# Side-chain replacements in a minibinder against an MmcQ-like protein

The target was an MmcQ-like protein from Gammaproteobacteria.

Target sequence: MNYQEAHQYLNEKPETREDFPFGKDVSVMKIKGKMFATLAQPKDGEPATMNLKCDPQEAIMLRDVFESVIPGYHMNKQHWNTVILDGTVPSGEIERMVDMSYGLVVKGLKVSLRKALETSHGQDAIYGALPTHENA

Starting binder sequence: QEPLTRASARRILERYFERHGLPLTERIIEKMLEFPKKNGIDTVAALERMVETLFDLGEEDAREWLRHLLQ

Folding the sequences together gives this model.
């Protein structure tokens, strides 16, 4: 998955708003005003990068499996990973990580905002990639 | 849009740092003027948006971001 594909997938998440609070080279993807992802443009021969919120146990596992998944850059390393978009992480895994980040942030919203999203889009569209304990 | 100055940046940063119980130093103000300029953030409104987004992460995550900015 490259920068353009990541940008498209992020913006396809329900009610996503793109903002540039850190400058035009870094997209911040928000749901109801809360950041769920950052996407930095590729620069100077370096690949694009993405920051995503993750369950702490899953974050450690993903870093162990994928060399291009590293502790969150400029973020709390227990809750955020950085994904280097260098082609080595499969697109399906990146999509799953995006879906997980989105779902985790929505779970932390005020109840009224969370329920409005669930009613408008359905539980699967919002929470489909959350950790296995959610599937019970 | 009001242009960003050291004085207007200080007023904004004082408000947010005080609200969140964080110490504001001249080094932080200097870095918060340098970082926005490099990234095309040169108005009062743009700085407020950046700082608000940071502190909306929560205090723990915002503190971590500030630590990396100051390196």
């Amino acid at each position: 998955m490259n920068y353009q594909e990541a940008h498209q997938y992020l913006n396809e998440k329900p009610e996503t708003r793109e903002d540039f609070p850190f400058g035009k080279d870094v997209s911040v993807m928000k749901i109801k005003g809360k950041m769920f992802a950052t996407l930095a443009q590729p620069k100077d021969g370096e690949p694009a990068t993405m920051n995503l919120k993750c369950d702490p146990q899953e974050a450690i596992m993903l870093r162990d499996v994928f060399e291009s998944v590293i502790p969150g850059y400029h973020m709390n390393k227990q809750h955020w990973n950085t994904v280097i978009l260098d082609g080595t992480v499969p697109s399906g895994e990146i999509e799953r990580m995006v879906d997980m980040s989105y779902g985790l942030v929505v779970k932390g919203l005020k109840v009224s905002l969370r329920k409005a999203l669930e009613t408008s889009h359905g539980q699967d569209a919002i929470y489909g990639a959350l950790p296995t304990h959610e599937n019970a | 849009q009001e242009p960003l100055t050291r004085a207007s940046a200080r007023r904004i940063l004082e408000r947010y740092f005080e609200r969140h119980g964080l110490p504001l130093t001249e080094r932080i103000i200097e870095k918060m003027l340098e970082f926005p300029k490099k990234n095309g953030i040169d108005t009062v409104a743009a700085l407020e948006r950046m700082v608000e987004t940071l502190f909306d992460l929560g205090e723990e995550d915002a503190r971590e971001w500030l630590r990396h900015l100051l390196q």

All structures and outcomes described here were predicted by computation, and none was tested experimentally.

## Tyrosine in place of Thr53 and asparagine in place of Glu64

The first variant carried tyrosine in place of Thr53 in binder helix 3 and asparagine in place of Glu64 in helix 4, and predicted binding was reduced. Neither it nor the starting design could be placed reliably on the target, so contacts offered no explanation. The starting design was retained.

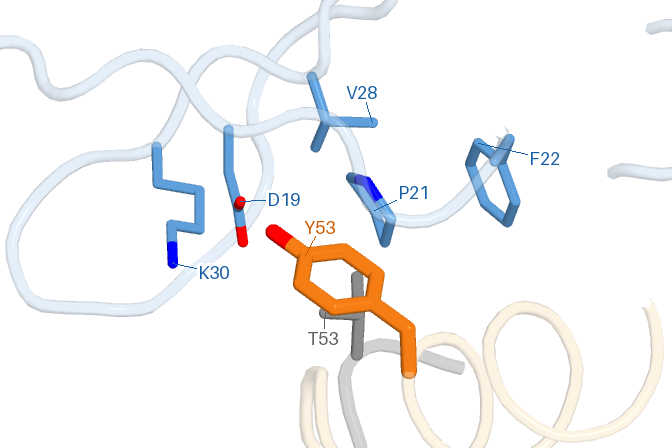
Tyrosine (orange) in place of binder Thr53 (gray), with target Asp19, Pro21, Phe22, Val28 and Lys30 in blue. Dashes in these pictures mark polar contacts in a single prediction; some don't hold up in repeat predictions, and the text doesn't count them.

## Aspartate in place of Glu59 and tyrosine in place of Glu60

With aspartate in place of Glu59 and tyrosine in place of Glu60, predicted binding was improved. The binder now adopted a well-defined position, with these loop residues at the interface. Asp59 formed a backbone-to-backbone hydrogen bond with target Asn76, hydrogen-bonded to target Trp80 and rested against both. Tyr60 lay against target Phe22, Met35, His74 and Met75.

That largely nonpolar patch probably suited an aromatic ring better than a charged glutamate, although this variant did not separate the two replacements. Both were carried forward.

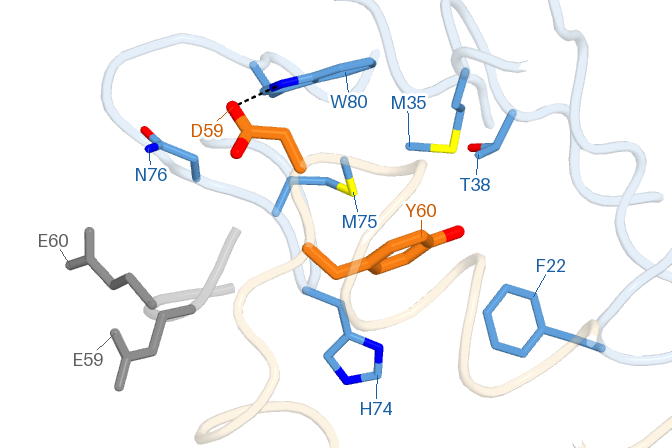
Aspartate and tyrosine in place of binder Glu59 and Glu60, near target Phe22, Met35, Asn76 and Trp80, with the old binder superimposed on the new pose.

## Tyrosine in place of His68

Tyrosine in place of His68, in binder helix 4, left predicted binding essentially unchanged. Histidine had touched and hydrogen-bonded to target Tyr73 and His74, whereas tyrosine simply leaned against His74. The histidine's hydrogen bonds therefore seemed to bring little net benefit. The replacement was not kept.

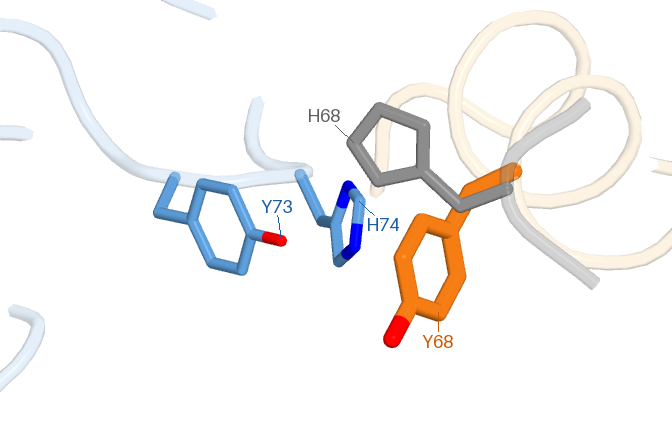
Tyrosine in place of binder His68, beside target Tyr73 and His74.

## Tryptophan in place of Met50

Tryptophan in place of Met50, in binder helix 3, greatly reduced predicted binding. Methionine had fitted against target Pro21 and Phe22, but the variant had no dependable binding mode. A rigid double ring may have been unable to fit where a slender, flexible chain had lain. Met50 stayed.

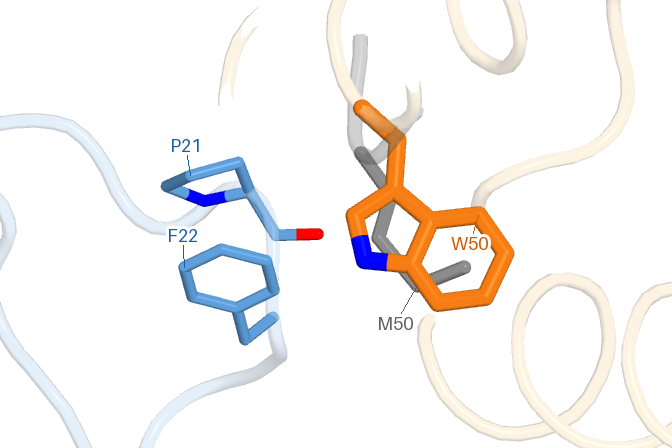
Tryptophan in place of binder Met50, beside target Pro21 and Phe22.

## Aspartate in place of His68

Aspartate in place of His68 improved predicted binding and gave the best design so far. The new side chain hydrogen-bonded to target His74, giving up histidine's packing and its bond to target Tyr73. A carboxylate is a good hydrogen-bond acceptor and may have been a better partner for the target histidine than either ring tried here. The kind of contact apparently mattered more than its extent.

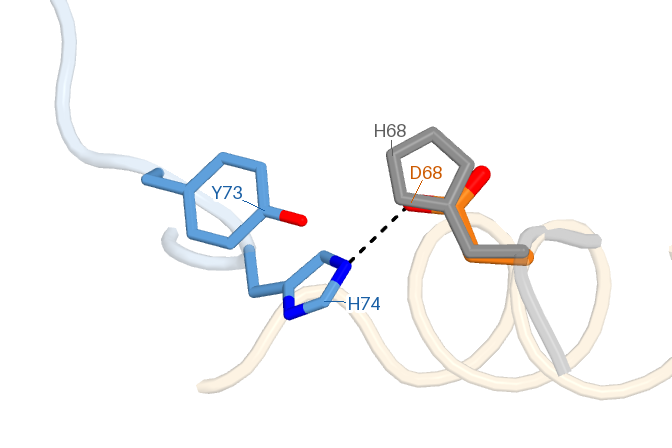
Aspartate in place of binder His68, with target Tyr73 and His74.

## Phenylalanine in place of Tyr60

With phenylalanine in place of Tyr60, predicted binding was about the same. The ring still met target Phe22, Met35 and Met75, but no longer His74. Elsewhere, binder Thr53 lost its hydrogen bond to target Lys30, and binder Leu57 its backbone bond to target Met35. The result suggested that the ring mattered more than its hydroxyl group. Tyr60 was retained.

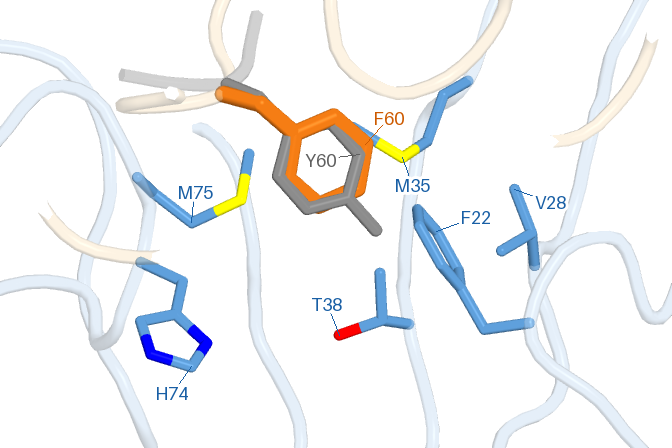
Phenylalanine in place of binder Tyr60, among target Phe22, Met35, His74 and Met75.

## Proline in place of Asp59 and glutamate in place of Tyr60

Combining proline in place of Asp59 with glutamate in place of Tyr60 sharply reduced predicted binding. Pro59 made no lasting contact, losing the bonds to target Asn76 and Trp80, and Glu60 left the nonpolar patch and only grazed Asn76. Binder Asp61 and Glu64 lost their contacts with target His74, and binder Leu57 its backbone bond to target Met35. New packing by binder Thr53 and Leu57 did not compensate.

Proline lacks a backbone amide hydrogen and glutamate is costly to bury, so either could have unsettled the loop. Both were discarded.

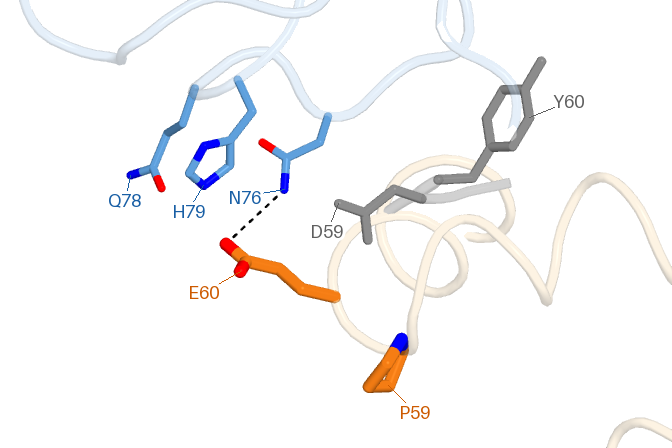
Proline and glutamate in place of binder Asp59 and Tyr60, near target Asn76, Gln78 and His79, with the old binder superimposed on the new pose.

## Valine in place of Met50 and serine in place of Tyr60

A variant with valine in place of Met50 and serine in place of Tyr60 showed greatly reduced predicted binding. It could not be positioned with confidence. The original side chains had both touched target Phe22 and nearby residues, so shortening them probably removed needed nonpolar surface, though their separate effects were unknown. Neither replacement was kept.

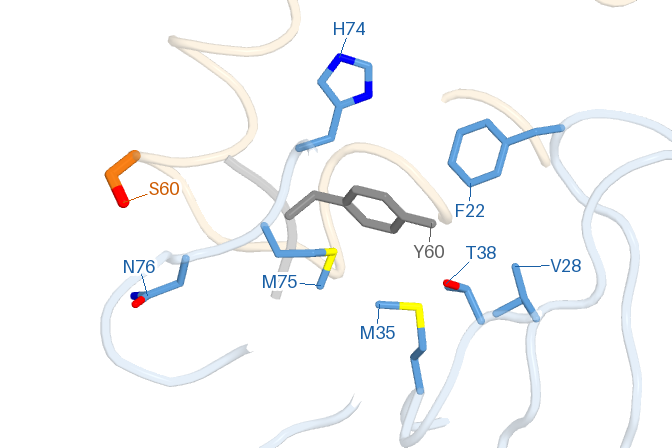
Serine in place of binder Tyr60, overlaid on the earlier design's pose, with target Phe22, Met35, His74 and Met75.

## Arginine in place of Pro3 and leucine in place of Phe55

Arginine in place of Pro3, near the binder's amino terminus, together with leucine in place of Phe55 in helix 3, improved predicted binding. Neither position touched the target consistently before or after, so contacts did not explain the gain. An effect on the binder's own fold was possible. Both replacements joined the best design so far.

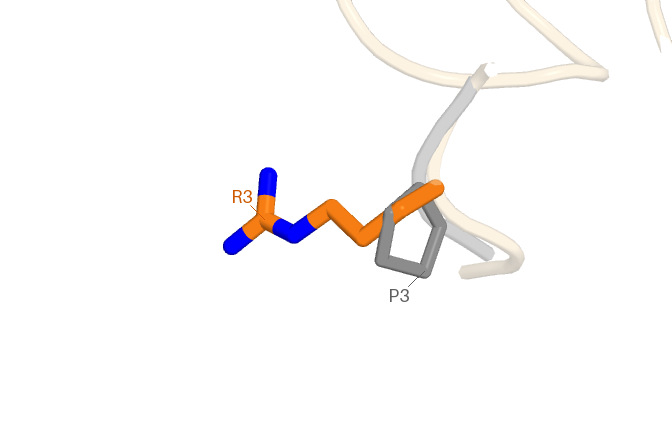
Arginine in place of binder Pro3, with no target residue near enough to show.

## Glutamate in place of Asn39

Glutamate in place of Asn39, in binder helix 2, left predicted binding effectively unchanged. Asparagine had touched target Phe22 and Gly23. Glutamate kept the Phe22 contact but brought its negative charge near target Asp25, while binder Glu64 lost its hydrogen bond to the backbone of target His74. These changes were apparently tolerated, but Asn39 remained.

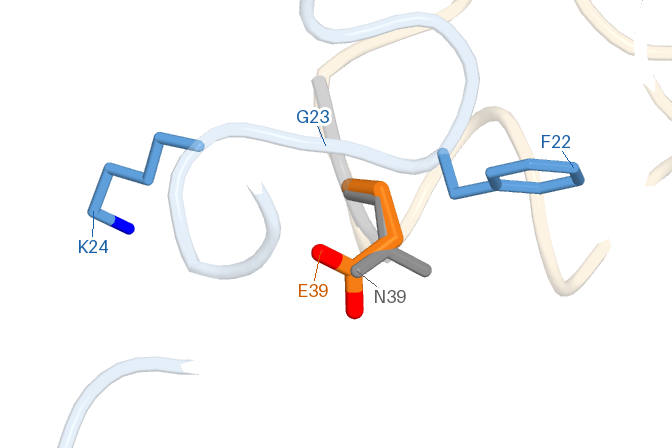
Glutamate in place of binder Asn39, near target Phe22, Gly23 and Lys24.

## Proline in place of Asp68

With proline in place of Asp68, predicted binding was greatly reduced. The hydrogen bond to target His74 disappeared, and no persistent contact replaced it. Tyrosine had also lacked this bond without a comparable penalty, so proline probably did further harm by distorting helix 4. Asp68 was retained.

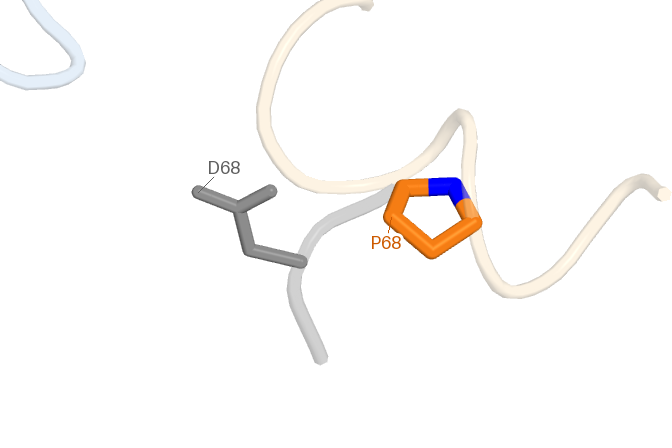
Proline in place of binder Asp68, with the old binder superimposed on the new pose and no target residue near enough to show.

## Histidine in place of Asp61

Histidine in place of Asp61, in the binder loop before helix 4, reduced predicted binding. The backbone hydrogen bond to target His74 survived, and histidine added contact with target Met75, so contacts alone did not account for the decline. Aspartate's negative charge or its influence on loop shape may have been useful. The variant was set aside.

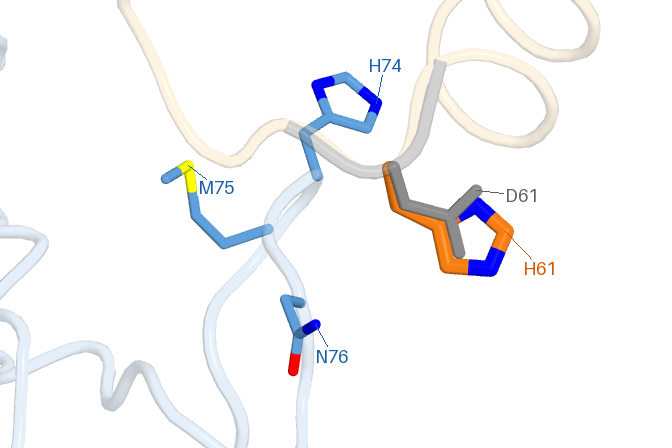
Histidine in place of binder Asp61, beside target His74, Met75 and Asn76.

## Leucine in place of Phe35 and asparagine in place of Asp61

Leucine in place of Phe35 in binder helix 2, paired with asparagine in place of Asp61, reduced predicted binding by a wide margin. Phenylalanine had rested against target Phe22, which leucine scarcely reached. Asn61, like histidine before it, kept the backbone bond to target His74 and touched target Met75. Lost aromatic packing, lost charge or both could have been responsible, and neither replacement was adopted.

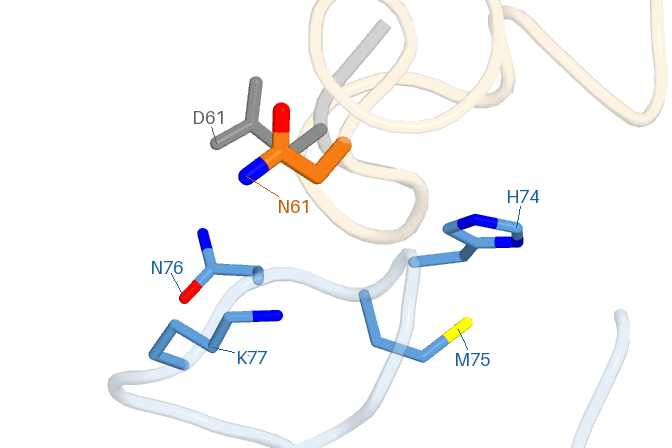
Asparagine in place of binder Asp61, with target His74, Met75, Asn76 and Lys77.

## Methionine in place of Thr53

When methionine stood in place of Thr53, predicted binding was greatly reduced. Threonine had nestled against target Pro21 and Phe22 and hydrogen-bonded to target Lys30, whereas the variant found no reliable placement. The site seemed to favor a small polar residue, a reading consistent with the earlier variant containing Tyr53. Threonine stayed.

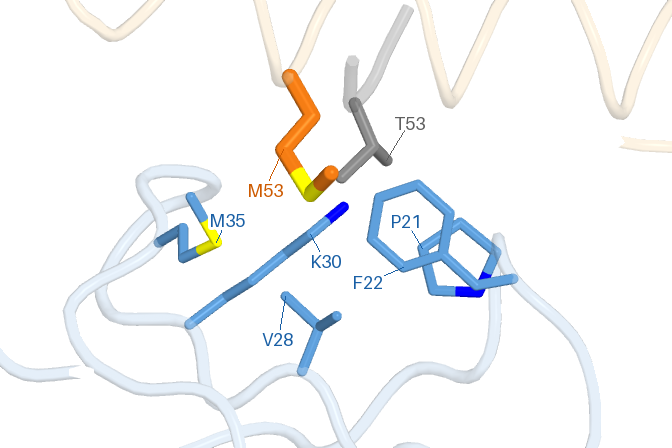
Methionine in place of binder Thr53, near target Pro21, Phe22 and Lys30.

## Tryptophan in place of Phe35 and tyrosine in place of Gly58

Tryptophan in place of Phe35 and tyrosine in place of Gly58 together reduced predicted binding severely. Binder Phe35 had contacted target Phe22, and the loop glycine had just brushed target Met35. With both enlarged, the binder's position became uncertain. Either ring might have caused crowding, or the loop might have needed glycine's flexibility. The pair was dropped.

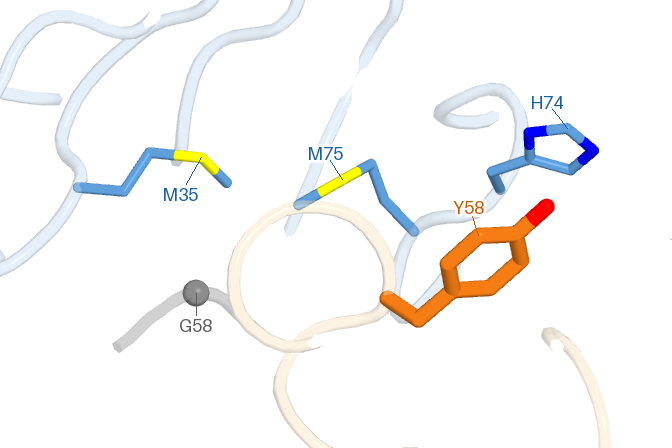
Tyrosine in place of binder Gly58, overlaid on the earlier design's pose, with target Met35, His74 and Met75.

## Alanine in place of Pro36

Alanine in place of Pro36 improved predicted binding and was carried forward. Neither residue made sustained contact with the target, leaving the gain unexplained at the interface. Alanine favors helices, whereas proline interrupts their hydrogen bonding, so it may have steadied binder helix 2 and the adjacent Phe35.

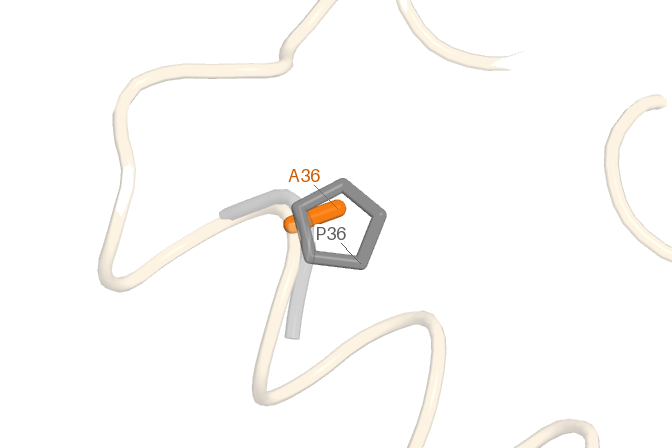
Alanine in place of binder Pro36, with no target residue near enough to show.

## Methionine in place of Val51 and threonine in place of Leu57

With methionine in place of Val51 and threonine in place of Leu57, both in binder helix 3, predicted binding was improved. Position 51 had no regular target contact in either form, and threonine gave up leucine's glancing contacts with target Lys30, Gly33, Lys34 and Met35. Binder Asp59 gained contact with target Met35 but lost its packing against target Asn76 and its hydrogen bond to target Trp80. These mixed changes did not clearly explain the gain. Both replacements were kept.

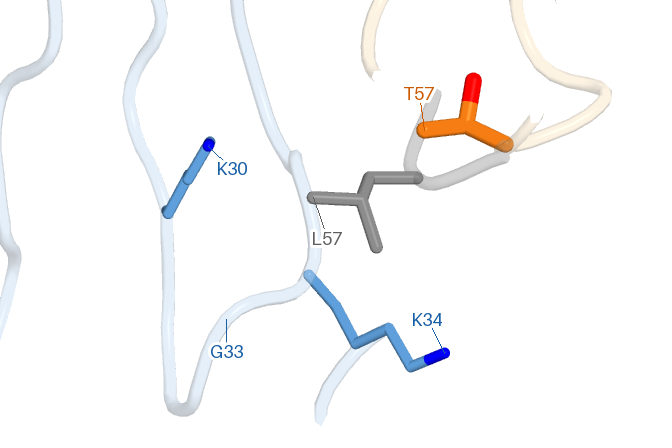
Threonine in place of binder Leu57, near target Lys30, Gly33 and Lys34.

## Phenylalanine in place of Tyr60

Phenylalanine in place of Tyr60, tried on the updated best design so far, again left predicted binding essentially unchanged. The ring lost target His74 but kept target Phe22, Met35 and Met75, supporting the inference that the hydroxyl was dispensable. Tyr60 remained.

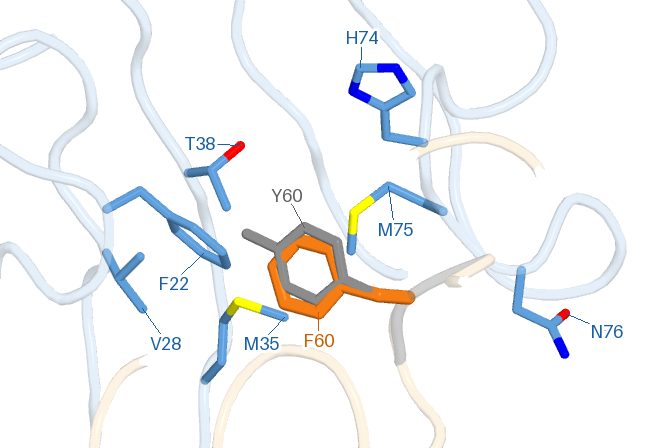
Phenylalanine in place of binder Tyr60, with target Phe22, Met35, His74 and Met75.

## The resulting design

The best design overall carried Arg3, Ala36, Met51, Leu55, Thr57, Asp59, Tyr60 and Asp68. Its predicted binding was greatly improved over the start, and its interface was modelled with confidence.

Final binder sequence: QERLTRASARRILERYFERHGLPLTERIIEKMLEFAKKNGIDTVAALERMMETLLDTGDYDAREWLRDLLQ

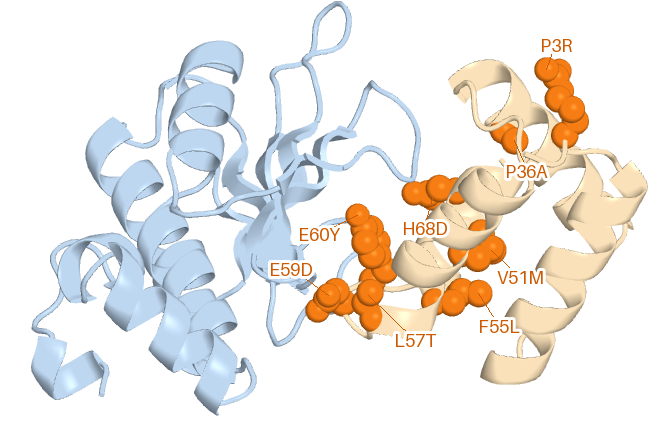
The final complex, with the target pale blue, the binder pale orange and side chains that differ from the start shown as orange spheres.

## What the predictions favored against this target

The modelled interface centered on two target loops. At the first, binder Phe35, Ile41, Met50, Thr53, Leu54, Tyr60 and Trp65 gathered around target Phe22. The predictions favored a closely fitted, mostly nonpolar surface there, with flexible methionine at position 50 and small, polar threonine at 53. An aromatic ring at 60, either tyrosine or phenylalanine, joined this cluster to target Met35 and Met75.

The second target loop, around Tyr73 to Lys77, was met by backbone hydrogen bonds and acidic side chains. Binder Asp59 and Asp61 paired their backbones with target Asn76 and His74, respectively. Binder Glu64 bonded to the backbone of target His74 and formed a salt bridge with target Lys77, while binder Asp68 hydrogen-bonded to target Tyr73 and His74 in the final model. Away from the contacts, alanine was preferred to proline at binder position 36.

The predictions disfavored extra bulk at binder positions 50 and 53, histidine at 61 and proline at 68. Variants that removed the ring at 60 or replaced Phe35 also fared poorly, although each carried a second replacement that could have contributed.